The target was an EthD domain-containing protein, or possibly one domain of it.

Target sequence: MVDAAPADVLLAWFTWPAEGQPAPDLPALAAAGVHAVYRAVDGSDARAYARPGADAQAIAQLLPGAVLLRLQSLMQRDGASAEADAPFHYVVATDVVPEHEADFNAWYETEHAPGLAAVPGTVHAARYRSSDAERGSLPRYHACYDLQSPDGLTSAPWLAVRATDWSSRVRPQFRNTHRTMYRRVAGLRSTS

Its site centered on a short strand, flanked by loops and helices, to which a 64-residue minibinder joined its own third strand.

Starting binder sequence: MKYEYEIERGPRGWVLKIKREGEKEWRSYGKLLPPNFDKLTEEEYEKLKEKFVKEAIKDIELFN

This is the structural model for those sequences.
Amino acid sequence: MVDAAPADVLLAWFTWPAEGQPAPDLPALAAAGVHAVYRAVDGSDARAYARPGADAQAIAQLLPGAVLLRLQSLMQRDGASAEADAPFHYVVATDVVPEHEADFNAWYETEHAPGLAAVPGTVHAARYRSSDAERGSLPRYHACYDLQSPDGLTSAPWLAVRATDWSSRVRPQFRNTHRTMYRRVAGLRSTS
Amino acid sequence: MKYEYEIERGPRGWVLKIKREGEKEWRSYGKLLPPNFDKLTEEEYEKLKEKFVKEAIKDIELFN
Repeated sequence: MVDAAPADVLLAWFTWPAEGQPAPDLPALAAAGVHAVYRAVDGSDARAYARPGADAQAIAQLLPGAVLLRLQSLMQRDGASAEADAPFHYVVATDVVPEHEADFNAWYETEHAPGLAAVPGTVHAARYRSSDAERGSLPRYHACYDLQSPDGLTSAPWLAVRATDWSSRVRPQFRNTHRTMYRRVAGLRSTS
Repeated sequence: MKYEYEIERGPRGWVLKIKREGEKEWRSYGKLLPPNFDKLTEEEYEKLKEKFVKEAIKDIELFN
């Protein structure tokens, strides 16, 4: 067994049940180790995050059809608004042209994720990598931002980070890119 | 500005390949699709495709 780092997560990437079907069983998911559930604002998909030692089999049974991915943490960083509640979770999940992968990772780690974390309204920034064996056709890298509001994405500070010369060289090398704003599903950790 | 694109249904959603006129390299995007995707009418399906392509174009145009 390979030890997981403390900031690693188990991701269940799934589609929210259709109207008229049972909603996900949040108490059971919490018992299995899930600590956050997010639903895409546009209805495309959903994410459940669990501690790395969580009961993956139980989660898979509770979320039929979910893809379970063990995400290795590459970066964790408190944002400018770290003390605030973050009802939104923005994810850029992407592959990158292999010849540019080292530059992509250097850019994300040293300039881009720190820059976006420093934008007012960013509560936390995290980067992850999934293994090729587990992901199939899904993206290798996940950049995640916990946000006070989706409006931060159109703010001048956010756009300025995206507009740097380095960003302009790296962004064209993204492949298989999924950009999704999620809203946190309430009630997961509350059993009152 | 003019774009060439192809959109295909993959196992879990769409895969879009798109290229701006004059560029050599194709970019690609993915989107997981909502529940009951298999039951969409042709009209509903086409509207979702059109929205996804527009989103991708906006993303490309934010790059310098």

Every structure and outcome described here was predicted computationally, and none was tested by experiment.

At the start, binder residues S28 and G30 made backbone hydrogen bonds along the target's N176 to H178. The binder's L32 rested on the target's W13, while its helix offered D59 to the target's R162 and R179. Each trial applied one or two swaps to the working design, the best version so far.

The first trial modeled Y29N/P34W, which appeared to impair binding severely. The binder's Y29, on the third strand, had lain against the target's T177, while loop residue P34 only grazed the target's G43 and S44. The variant had no reliable placement, so neither the lost ring nor the bulkier loop could be singled out.

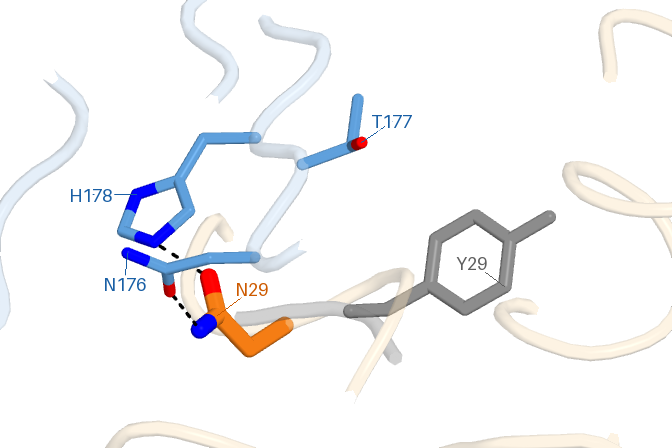
Y29N beside target residues N176, T177 and H178, with the old side chain gray, the new one orange and the target's residues blue. The close-ups each come from a single predicted structure, whose polar contacts are dashed; the text goes by what most predictions agree on, which may be fewer bonds.

When the binder underwent L32R, its complex was predicted to form less readily. The leucine had packed against the target's W13, D45 and H178. Arginine kept the first two but formed no salt bridge with D45, and the binder's K31 lost its bridge to the target's D42. A long, charged side chain probably fitted this partly aromatic patch less well.

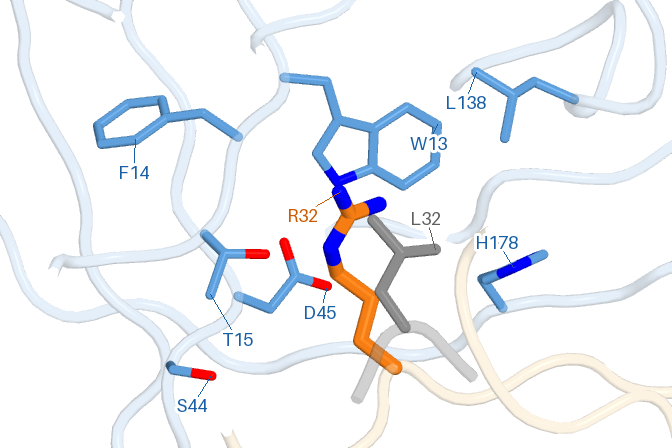
L32R with target residues W13, D45 and H178.

The S28G variant was computed to bind far less tightly than the working design. This strand serine had paired its backbone with the target's N176 and T177 and made a further hydrogen bond to the N176 backbone. With glycine, no dependable binding arrangement emerged. Losing the hydroxyl and loosening the strand may both have mattered.

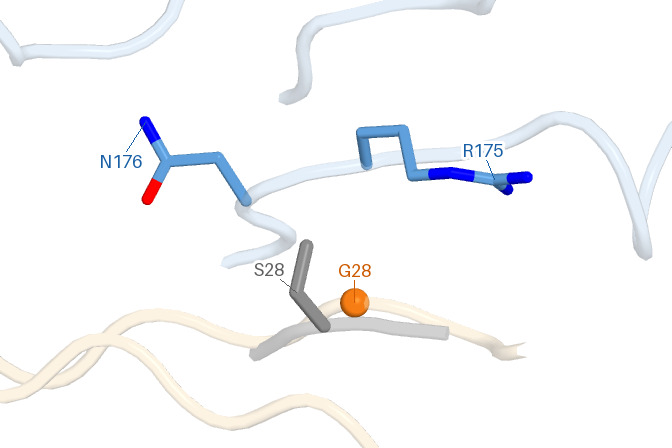
S28G with target residues R175 and N176.

The W26Y/S28N variant's predicted engagement with the target faded sharply. The binder's W26, in the loop before the strand, had made a backbone hydrogen bond to the target's R175. Asparagine kept position 28 polar, though larger, but the binder could not be placed with confidence, and either swap might have been responsible.

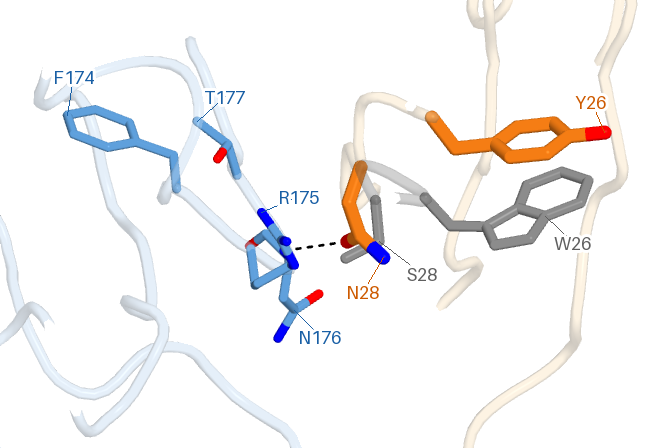
S28N and W26Y with target residues F174, R175, N176 and T177.

With E25Y, the binder was expected to bind much less tightly. The loop glutamate had only brushed the target's R175, tyrosine found no steady contact, and the binder's K31 again let go of the target's D42. These changes hardly explained so large a drop, although a negative charge near an arginine may help without close contact.

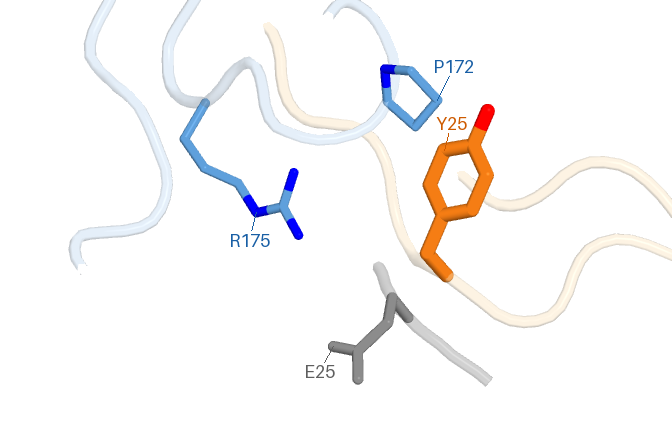
E25Y with target residues P172 and R175.

The short version for R12Y/G30F was a prediction of better binding. In a binder loop, Y12 gave up arginine's hydrogen bond to the target's G65 backbone, kept the contact with V67 and added L138. On the strand, F30 preserved glycine's backbone bonds and packed its ring against the target's W13, L138, P139, N176 and H178. The binder's L32, L33 and P35 also gained contacts, though its salt bridges to D42 and R162 disappeared. Burying more nonpolar surface plausibly outweighed those losses, but the credit belonged to the pair. Both swaps entered the working design.

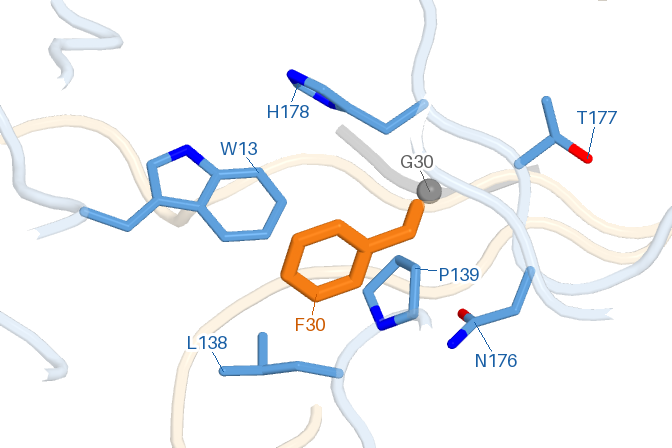
G30F with target residues W13, L138, P139, N176 and H178.

Next came S28W/K31Y, which appeared to weaken modeled binding drastically. Both positions lay on the pairing strand, where S28 was hydrogen bonded and K31 now scarcely reached the target's H178. No trustworthy complex was found. Two large rings may have crowded the strand, but their effects could not be separated.

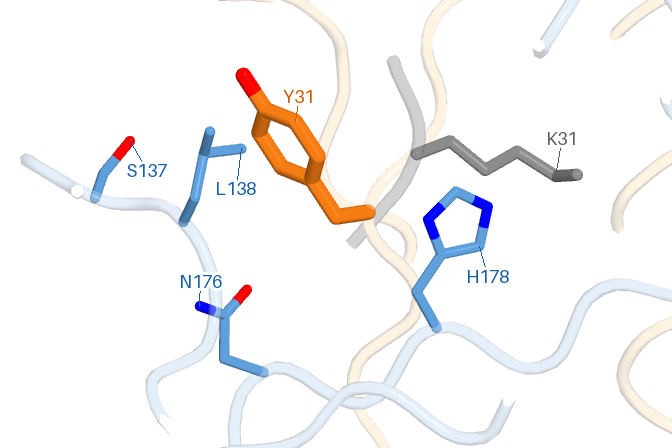
K31Y with target residues S137, L138, N176 and H178.

Once the binder carried E55K, the complex was expected to form more readily. The glutamate, on the binder's helix, had made no lasting contact. Lysine formed a salt bridge with the target's D42 and hydrogen bonds to T180 and the backbone of R179. The binder's F30, L33 and P35 each shed a contact, but placing a positive charge beside an aspartate evidently repaid that. E55K was carried forward.

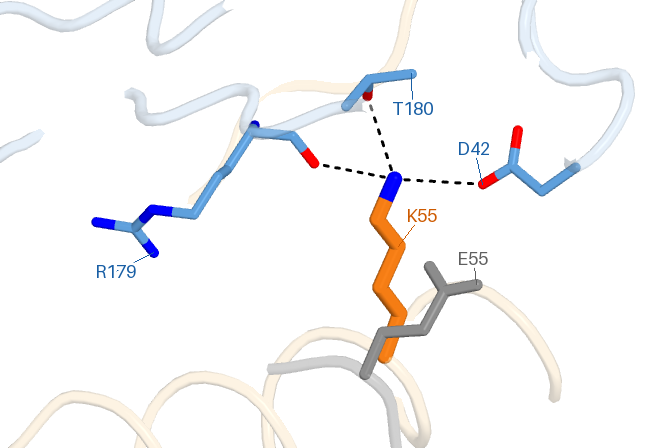
E55K with target residues D42, R179 and T180.

The S28F variant was predicted to bind much more weakly than the working design. Phenylalanine kept the backbone pairing with the target's N176 and T177 and even packed against R175, yet serine's extra hydrogen bond to N176 was gone. Since all four replacements here, alone or paired, had fared badly, the position seemed to need both serine's small size and its hydroxyl.

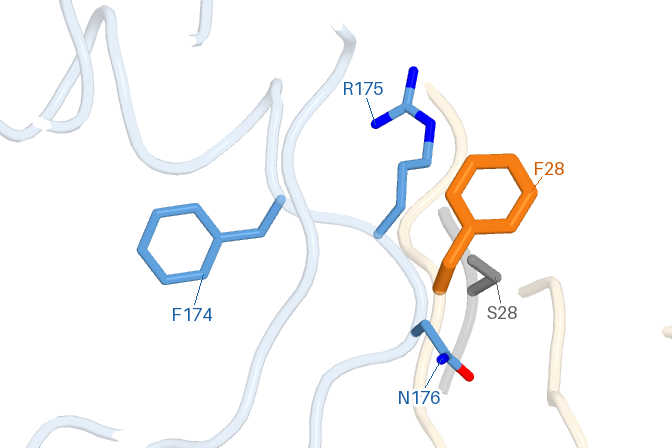
S28F with target residues F174, R175 and N176.

For W26D/Y29L, modeled engagement with the target declined. Binder position 26 remained only marginally in touch with the target's R175, so the new acid won no salt bridge, and L29 barely reached the T177 that tyrosine had covered. Despite small packing gains elsewhere, the binder's K55 lost its links to D42 and T180, and D59 its salt bridge to R179. The helix's weaker hold may have explained the decline.

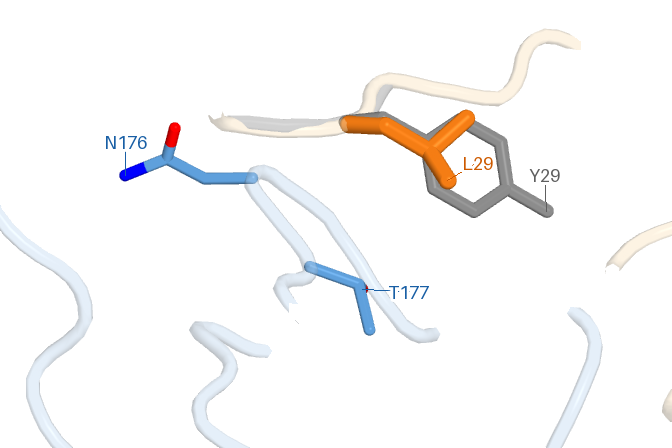
Y29L with target residues N176 and T177.

With Y29M/L32W, looser binding was expected. Methionine still lay against the target's T177. Tryptophan kept leucine's contacts with the target's W13 and F14, added D45 and hydrogen bonded to T15. However, the binder shifted, losing F30's backbone bond to H178 and the bonds from K51 and K55 to D42. The larger ring may have gained local contacts by displacing the rest of the interface, though methionine could have contributed.

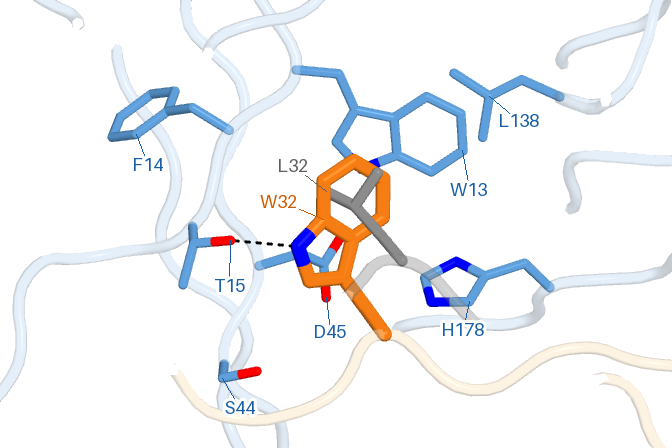
L32W with target residues W13, F14, T15 and D45.

In brief, Y12I/L32V gave far worse predicted binding. Isoleucine kept the loop's contacts with the target's V67 and L138 and added W13, while the shorter valine traded the target's F14 for D45. On the binder's helix, K55 lost its bond to T180 and F63 its packing against R179. Both swaps stayed hydrophobic, so shape may have mattered, but the contacts did not fully account for the size of the loss.

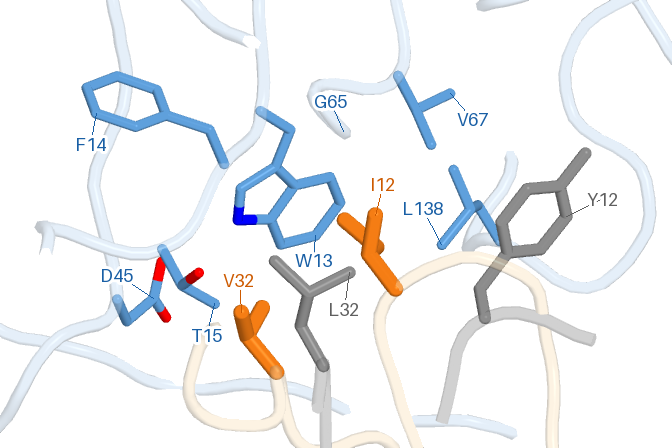
L32V and Y12I with target residues W13, F14, V67 and L138.

Modeling P35L/L62W appeared to leave binding about the same. Both original residues had only skimmed the target. In the binder's loop, L35 now packed against the target's P64, and on the helix W62 packed against the target's R162 and made a backbone hydrogen bond to it. These added contacts brought no clear benefit, and neither swap was kept.

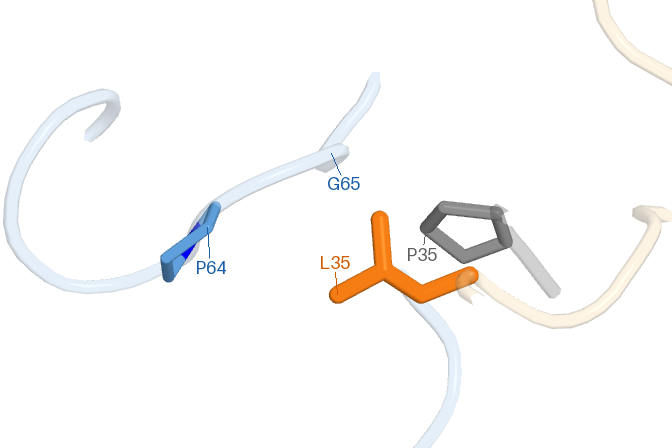
L35 replacing P35 beside target residues P64 and G65.

When the binder took on F30W/N64Y, the complex was predicted to form more readily. Tryptophan retained all of phenylalanine's contacts and extended its packing to the target's H178. At the binder's C-terminus, asparagine had hardly met the target's R171, whereas tyrosine packed against R171 and P172 and hydrogen bonded to the R171 backbone. The binder's F63 also settled against R171. Aromatic rings suit both proline and the flat face of arginine, so either site could have supplied the gain. Both swaps joined the working design.

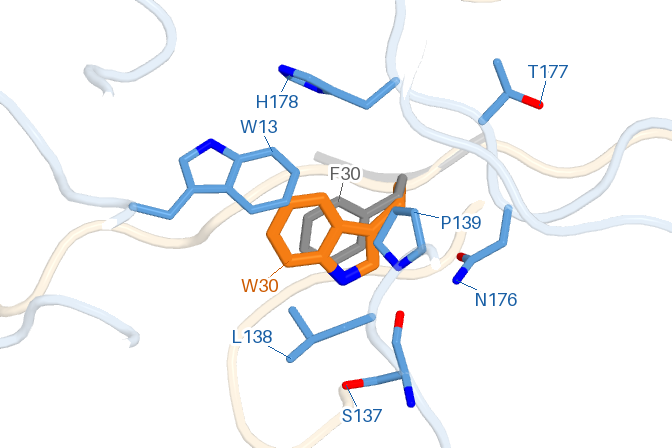
F30W with target residues W13, L138, P139, N176 and H178.

The Y29F/L32F variant was computed to bind far less tightly than the working design. F29 still packed against the target's T177, but F32 kept only W13 and lost F14. The binder's R27 came close to the target's like-charged R175, while K51, K55 and D59 each lost a contact. As with the other replacements for L32, a poorer fit may have disturbed distant interactions, though the missing tyrosine hydroxyl could also have counted.

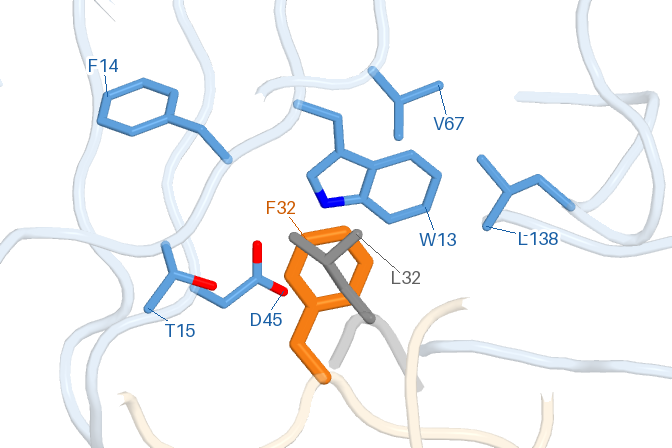
L32F with target residues W13, F14, T15 and V67.

The best design overall combined R12Y, G30W (reached through phenylalanine), E55K and N64Y. It was predicted to bind far better than the start, with a confidently modeled interface.

Final binder sequence: MKYEYEIERGPYGWVLKIKREGEKEWRSYWKLLPPNFDKLTEEEYEKLKEKFVKKAIKDIELFY

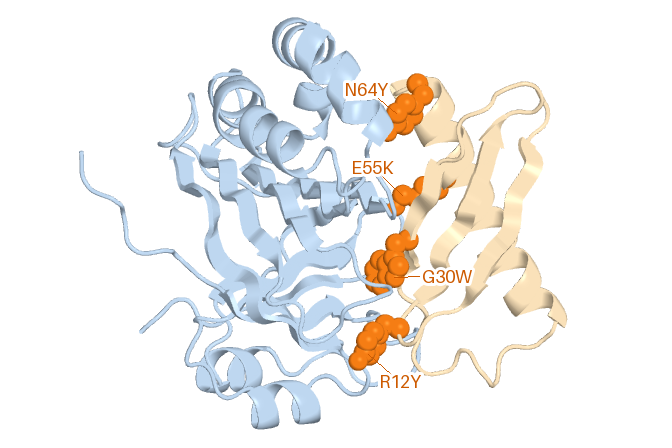
The whole final complex, with the target pale blue, the binder pale orange and the side chains that differ from the start as orange spheres.

For this target, the predictions favored a binder strand paired with N176 through H178, carrying serine at 28 and a large aromatic at 30 that reached the target's W13, L138 and P139. They favored leucine at 32 against W13 and F14, and tyrosine at 29 over T177, although that tyrosine was only ever replaced alongside another swap. Around this core, the preferred binder had tyrosine at 12 on V67 and L138, lysine at 55 facing D42, acids at 25 and 59 facing R175 and R179, and aromatics at 63 and 64 against R171. The changes to avoid were replacing S28, exchanging E25 for an aromatic, and putting charge or a different bulk at 32. New local contacts were a poor bargain when they came with a weaker hold by the binder's helix on the target's D42, R179 and T180.